The binder covers a surface of a RelE/ParE family toxin, from a type II toxin-antitoxin system of Pseudomonadota, that runs from a loop across several strands to the helical C-terminal region.

Target sequence: MTDANPYKLRIPDELASFIRKLHPRIKKHVRYAFETILEDPYSGKALKDELEGLRTFRIKRYRVIYRINKKCSELEIVALGPRKNIYEDTFRIISK

Starting minibinder, 72 residues: SKEEKLKRLRKRLKKYAKKGIFSKEVIEIVKELIIIMRQMEESPELDERNEEIFDEILKLIIYVRELRKKQQ

This is the structural model for those sequences.
């Protein structure tokens, strides 16, 4: 029998709120990225050193940073957006 | 120049990241990087020339987020 345990996305609440506010054209890019990494979790470029375990998937000026959780069959979305938005989100998170 | 400031901030952030230290200085570095990013976005050709530097800084920024999670 084939393994019927496909990956699912795990998106933090703050990031989900950010995605909801994106322009529809940009949401299309995000949806494509999510579908791509769900179909092939290893399609993103593996990060090294201090970031080992993370992967980055690039669509034009957008990045999706994610982690593969094999135990739970989940792809944890760590960060998303243009570089500027990721920097700004990070500042808000670490300043609290 | 802005490119030179960007390179210096990258080095400083990497130094703190290697130490595994999350501190007030890291927050200030990230703040300065955001200011430079906004200024360079007003000059799209500079952003394209610095694509690799920006991608490296992006990786460091993600690492800072991971350090923050460990200290919560």
């Amino acid at each position: 029998m084939t393994d019927a345990n496909p990956y699912k996305l795990r998106i933090p609440d703050e990031l989900a709120s950010f995605i909801r506010k994106l322009h529809p054209r940009i949401k299309k890019h995000v949806r494509y990225a999510f579908e791509t990494i769900l179909e092939d979790p290893y399609s993103g470029k593996a990060l090294k050193d201090e970031l080992e375990g993370l992967r980055t998937f690039r669509i034009k000026r957008y990045r999706v940073i994610y982690r593969i959780n094999k135990k739970c069959s989940e792809l944890e979305i760590v960060a998303l957006g243009p570089r500027k938005n990721i920097y700004e989100d990070t500042f808000r998170i670490i300043s609290k | 120049s802005k490119e030179e400031k960007l390179k210096r901030l990258r080095k400083r952030l990497k130094k703190y990241a290697k130490k595994g230290i999350f501190s007030k200085e890291v927050i200030e570095i990230v703040k300065e990087l955001i200011i430079i990013m906004r200024q360079m976005e007003e000059s799209p050709e500079l952003d394209e020339r610095n694509e690799e530097i920006f991608d490296e800084i992006l990786k460091l920024i993600i690492y800072v987020r991971e350090l923050r999670k460990k200290q919560q």

All structures and effects described here come from computational prediction, and none is measured. Mutations are always in the binder, and each mutant derives from the working design, the best one so far.

The first mutant has leucine in place of Glu41 (helix 2) and glutamate in place of Asp47 (a loop). The starting design has no reliable pose from which to read contacts. When these mutations are introduced, predicted binding is weakened. The pose remains uncertain, leaving the loss unexplained.

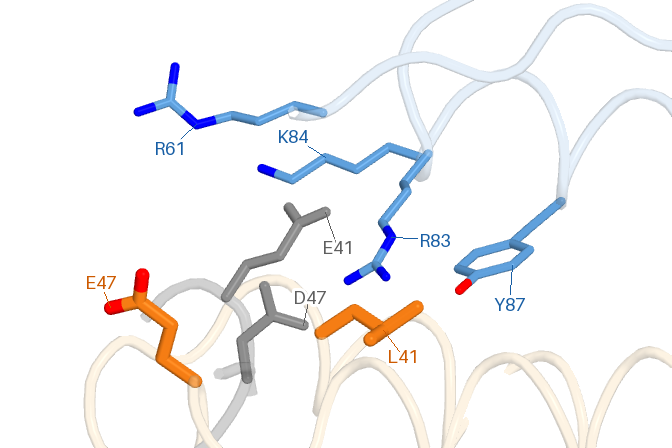
Leu41 and Glu47 with target Arg61, Arg83 and Tyr87 (old side chains gray, new orange, target blue). In every panel, a dashed line is a polar contact in that particular model; some don't hold up in repeat predictions, and the text doesn't count them.

Carrying asparagine in place of Leu58 and leucine in place of Ile62, both in helix 3, the binder is predicted to bind worse than the starting design. Again, no dependable interface offers a reason.

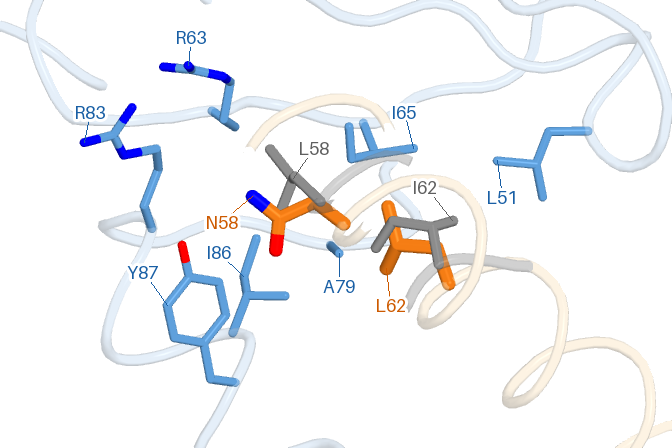
Asn58 and Leu62 with target Arg63, Ile65 and Ile86.

Helix 3 is modified through isoleucine in place of Lys59 and lysine in place of Arg68. Predicted affinity rises sharply, and this becomes the working design. In the now well-defined complex, Ile59 rests on target Ala46, Leu47, Leu54 and Thr56, while Lys68 hydrogen-bonds to the target backbone at Ile93, Ile94 and Lys96. Removing a charge from a largely nonpolar patch plausibly helps, although neither mutation is tested alone.

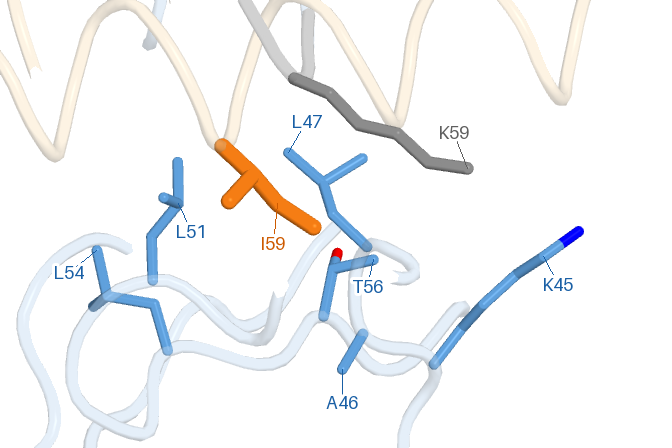
Ile59 with target Ala46, Leu47, Leu54 and Thr56.

Aspartate goes in place of Glu52, which pairs with target Lys45, and serine in place of Ile59 on that nonpolar patch. Modelled binding is essentially unchanged, and the working design stays. Asp52 pairs with target Lys45 and Arg58, while Ser59 touches target Leu47 and hydrogen-bonds to Thr56. New polar contacts may offset the lost packing.

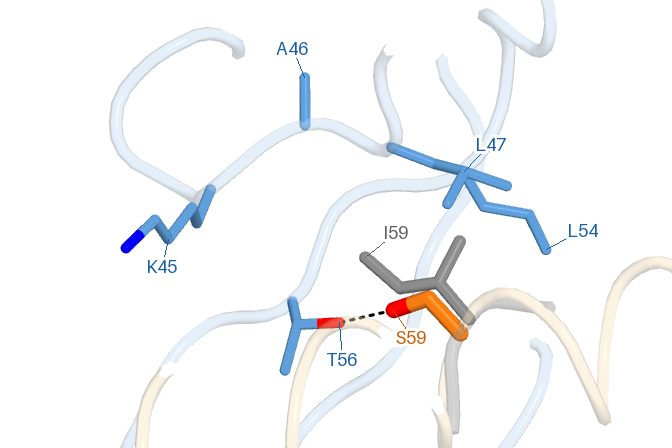
Ser59 with target Leu47, Leu54 and Thr56.

Binder Glu41 contacts target Arg83 and Tyr87, while Arg65 bonds to the backbone of target Val78 and lies against Thr90, Ile93 and Ile94. Carrying glutamine in place of Glu41 and proline in place of Arg65, the binder is expected to bind far worse. It has no settled pose, perhaps because proline distorts helix 3 and glutamine cannot form a salt bridge.

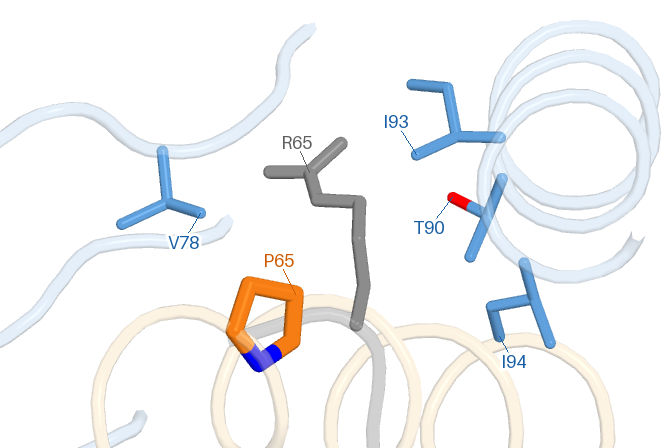
Pro65, overlaid on the earlier pose, with target Val78, Thr90 and Ile93.

Valine in place of Glu41 comes with leucine in place of Asp55, which touches target Thr56 and pairs with Arg58 and Arg63. Computed affinity falls steeply. The binder cannot be reliably placed, plausibly because an arginine-rich surface loses two acidic partners.

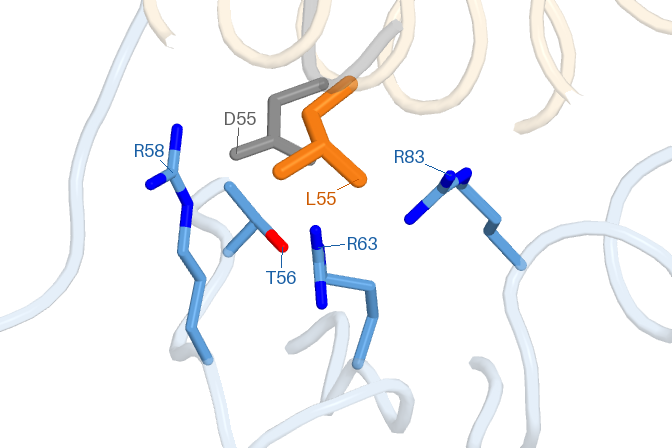
Leu55, overlaid on the earlier pose, with target Arg58, Arg63 and Arg83.

Binder Glu56 touches target Leu47, and Ile62 meets target Leu54, Ile65, Ile86 and Thr90. When aspartate in place of Glu56 and valine in place of Ile62 are introduced, predicted binding improves, and both are kept. Asp56 forms a salt bridge with target Lys45, and Val62 retains only target Ile65. Either the charge pair or an easier fit of the smaller valine could be responsible.

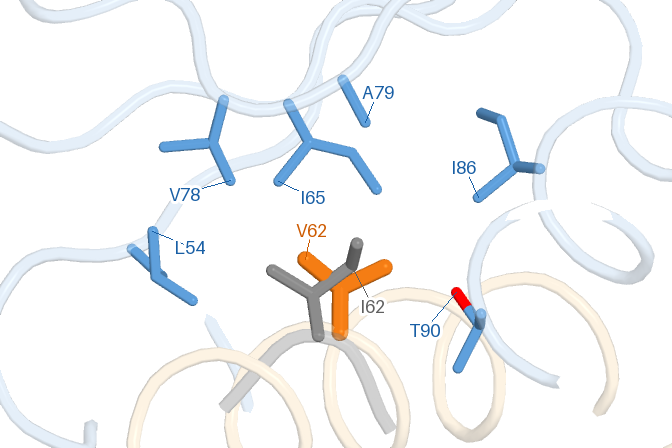
Val62 with target Leu54, Ile65 and Ile86.

Binder Leu58 nestles among target Arg63, Ile65, Arg83, Ile86 and Tyr87, and Ile61 touches target Thr90. With tyrosine in place of Leu58 and serine in place of Ile61, the binder is predicted to bind far worse. No clear pose survives; tyrosine may crowd its site while serine gives up nonpolar contact.

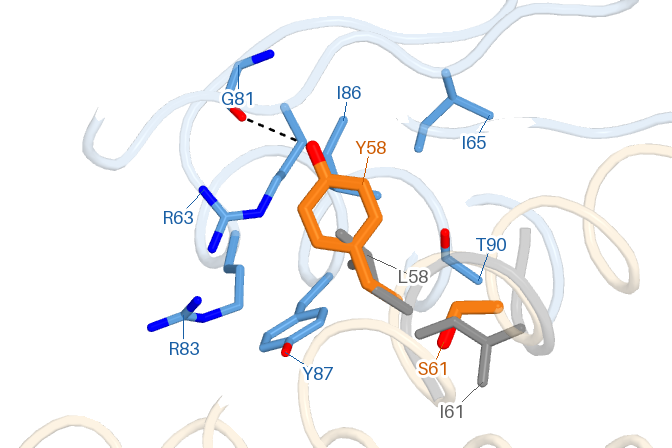
Tyr58 and Ser61 with target Ile86, Tyr87 and Thr90.

Lysine goes in place of Tyr63, which covers target Leu51, Glu52 and Leu54, and arginine in place of Lys68, which contacts target Ile94 and Lys96. Modelled affinity falls. Arg68 preserves its position's contacts, whereas Lys63 keeps only target Leu54, suggesting that the cost lies in the missing ring.

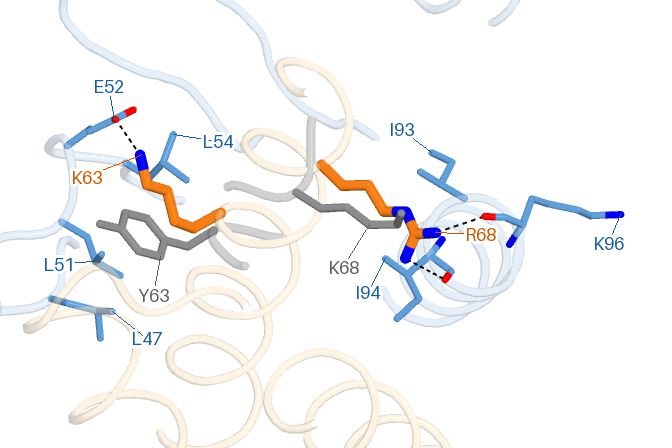
Lys63 and Arg68 with target Leu51, Leu54, Ile94 and Lys96.

Binder Lys14, in helix 1, grazes the target loop around Asp49, and Met37 lies on target Tyr87. When serine in place of Lys14 and proline in place of Met37 are introduced, predicted binding is greatly weakened. The pose becomes uncertain, possibly because proline disrupts helix 2.

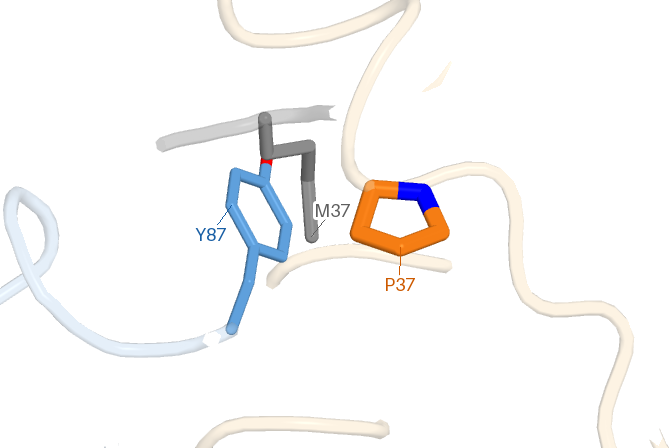
Pro37 with target Tyr87.

Binder Leu60 touches target Leu47, and Arg65 hydrogen-bonds to target Thr90 and the Val78 backbone. Carrying isoleucine in place of each, the binder is expected to bind worse. Ile60 meets target Leu47 and Leu51, and Ile65 rests on target Thr90 and Ile93. The arginine's hydrogen bonds vanish, as do the contacts of binder Lys68, probably outweighing any added packing.

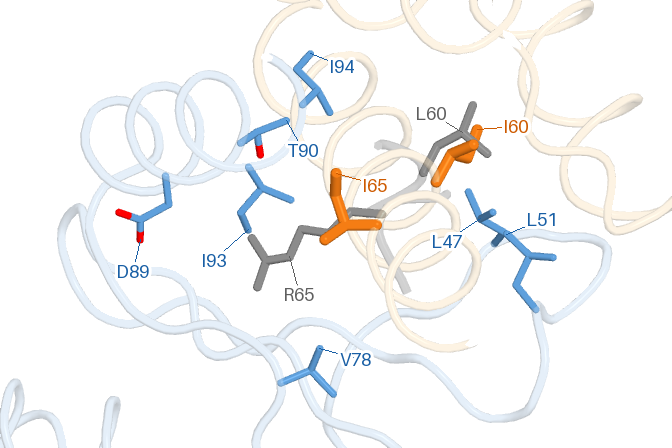
Ile60 and Ile65 with target Leu47, Val78 and Thr90.

Isoleucine in place of Arg65 is now combined with isoleucine in place of Lys31, which touches target Phe91 and Ser95. Computed affinity drops sharply. Both isoleucines reach target Ile94, but binder Leu58 loses target Arg63 and Ile65. Nonpolar contact again appears a poor substitute for the arginine's hydrogen bonds.

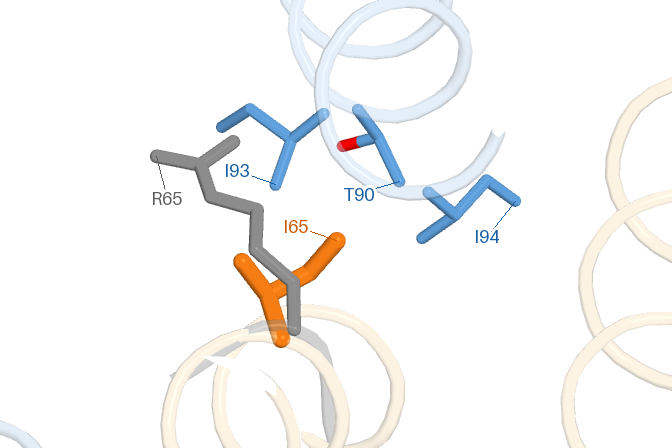
Ile65 with target Thr90, Ile93 and Ile94, the old binder overlaid on the new pose.

Binder Glu51 pairs with target Arg63 and Arg83, and Glu66 with target Arg67. When valine in place of Glu51 and arginine in place of Glu66 are introduced, predicted binding holds about steady, and neither is kept. Val51 makes little contact. Arg66 sits near the like charge of target Arg67 but pairs with target Glu76, which may compensate.

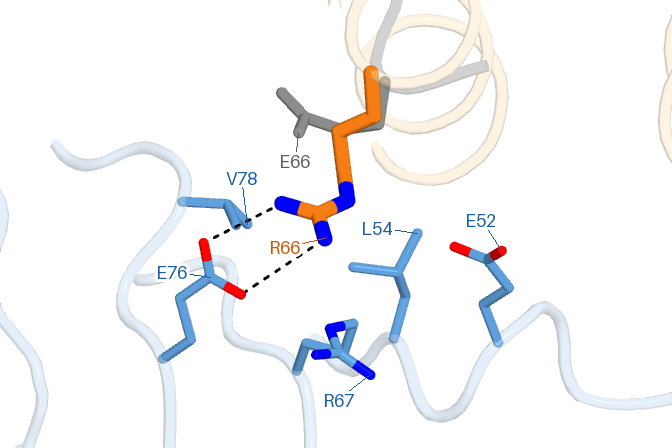
Arg66 with target Arg67, Glu76 and Val78.

Binder Ile34 lies against target Tyr87, Thr90 and Phe91, and Asp55 pairs with target Arg63 and Arg83. Bearing histidine in place of Ile34 and glutamine in place of Asp55, the binder is predicted to bind worse. His34 touches only target Tyr87, and Gln55 only target Thr56, so lost packing and lost charge may both contribute.

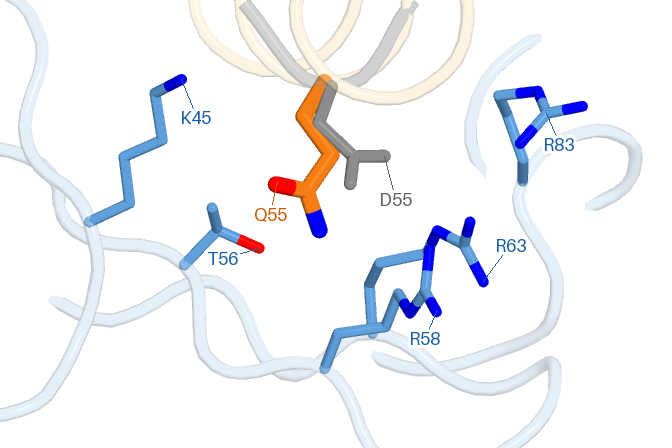
Gln55 with target Thr56, Arg63 and Arg83.

Aspartate goes in place of Arg10, a helix 1 residue without a consistent target contact, and glutamine in place of Glu52, which only brushes target Lys45. Modelled affinity falls steeply, and no reliable pose remains. The old contacts do not explain so large a loss.

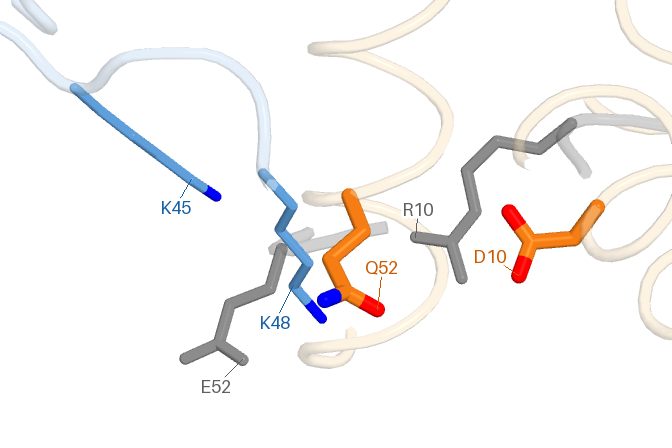
Asp10 and Gln52, overlaid on the earlier pose, with target Lys45 and Lys48.

Binder Asp56 pairs with target Lys45, and Leu60 rests on target Leu47. When alanine in place of Asp56 and tyrosine in place of Leu60 are introduced, predicted binding is much weaker. The complex is poorly defined; the missing charge, the bulky ring or both could be the cause.

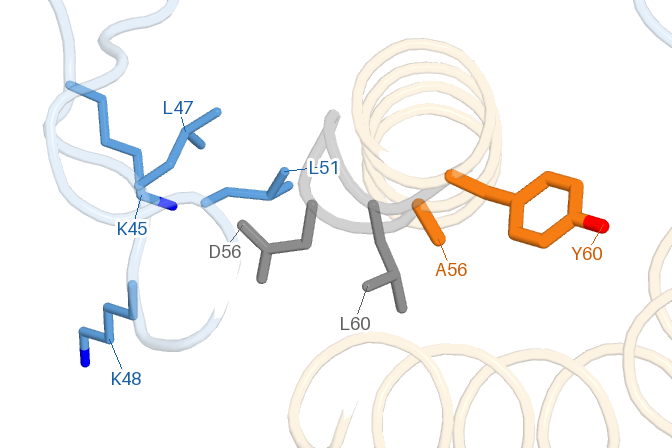
Ala56 and Tyr60 with target Lys45, Leu47 and Leu51.

In helix 2, Ile27 touches target Ile94 and Arg38 touches target Tyr87. Carrying proline in place of each, the binder is expected to bind worse. Pro27 meets target Phe91 and Ile94, Pro38 has no lasting contact, and neighbouring contacts shift, consistent with a disturbed helix.

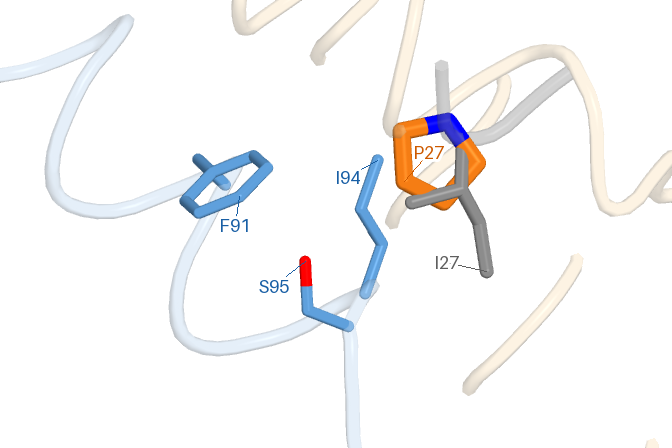
Pro27 with target Phe91 and Ile94, the old binder overlaid on the new pose.

Methionine goes in place of both Phe54, which lies against target Arg83, and Ile61, which touches target Thr90. Computed affinity rises, and this becomes the working design. Met54 keeps its position's contact, and Met61 spans target Tyr87 and Thr90. Binder Glu48 gains a salt bridge to target Arg58, and binder Glu52 replaces Asp56 as the partner of target Lys45. Flexible side chains may let helix 3 settle better, though their contributions cannot be separated.

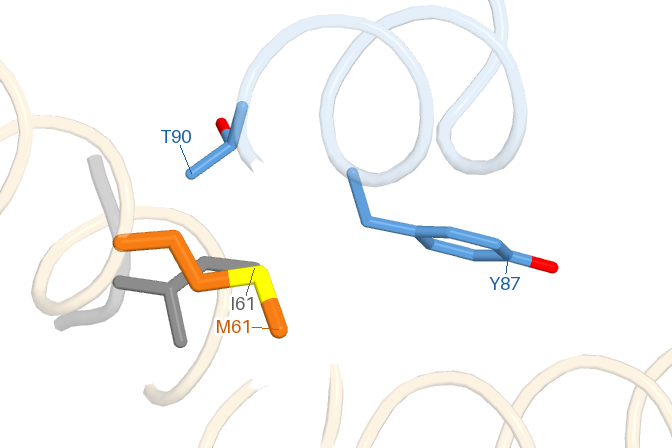
Met61 with target Tyr87 and Thr90.

Binder Glu48 pairs with target Arg58, and Leu58 sits among target Arg63, Arg83, Ile86 and Tyr87. When aspartate in place of Glu48 and glutamate in place of Leu58 are introduced, predicted binding is greatly weakened. Asp48 loses contact. Glu58 pairs with target Arg63 and Arg83 but leaves Tyr87, and binder Glu41 loses its bridge to target Arg83. Burying a carboxylate may cost more than the new pairs return.

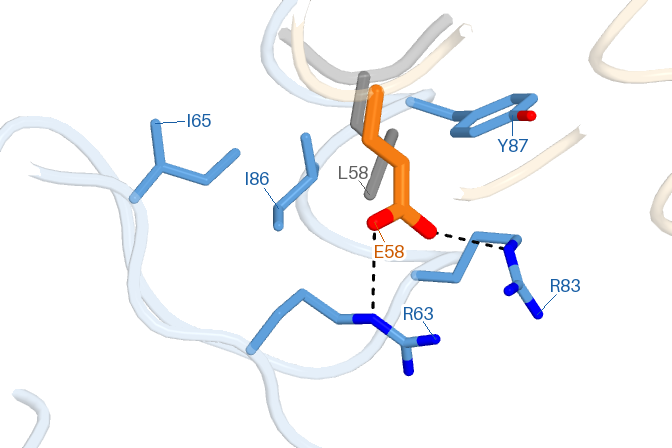
Glu58 with target Arg63, Arg83, Ile86 and Tyr87.

The best design overall carries Met54, Asp56, Ile59, Met61, Val62 and Lys68. It has a well-defined modelled interface and is predicted to bind far better than the starting design.

Final sequence: SKEEKLKRLRKRLKKYAKKGIFSKEVIEIVKELIIIMRQMEESPELDERNEEIMDDILILMVYVRELKKKQQ

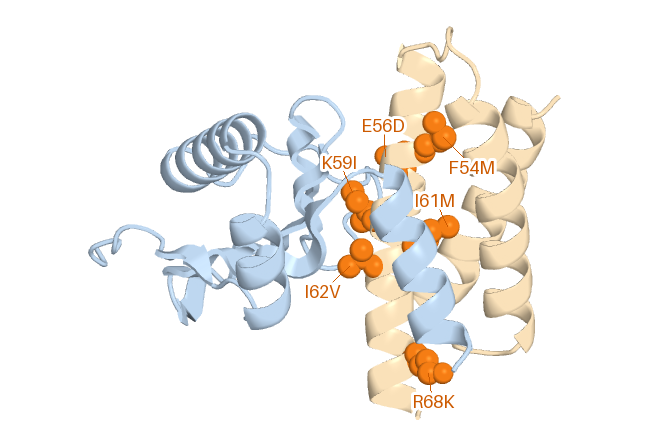
The final complex, target pale blue and binder pale orange, with side chains that differ from the start as orange spheres.

Against this target, the predictions favor a binder whose helix 3 presents a nonpolar centre: leucine at 58 against target Ile86 and Tyr87, an uncharged residue at 59 by target Leu47, moderately sized nonpolar residues at 60 to 62, and tyrosine at 63 over target Leu51 and Leu54. Helix 2 extends this face, with Ile27, Ile34 and Met37 covering target Ile94, Phe91 and Tyr87.

On one flank, they favor acidic residues, notably at binder positions 41 and 55, facing target Arg58, Arg63 and Arg83, with another acid near target Lys45. On the other, they favor long hydrogen-bond donors at 65 and 68 that reach the target backbone. Positions 51 and 66 appear more tolerant. Although paired mutations leave individual effects uncertain, the predictions disfavor prolines in the contacting helices, removal of the acids at 41 and 55, isoleucine at 65, and polar, charged or bulky replacements for Leu58.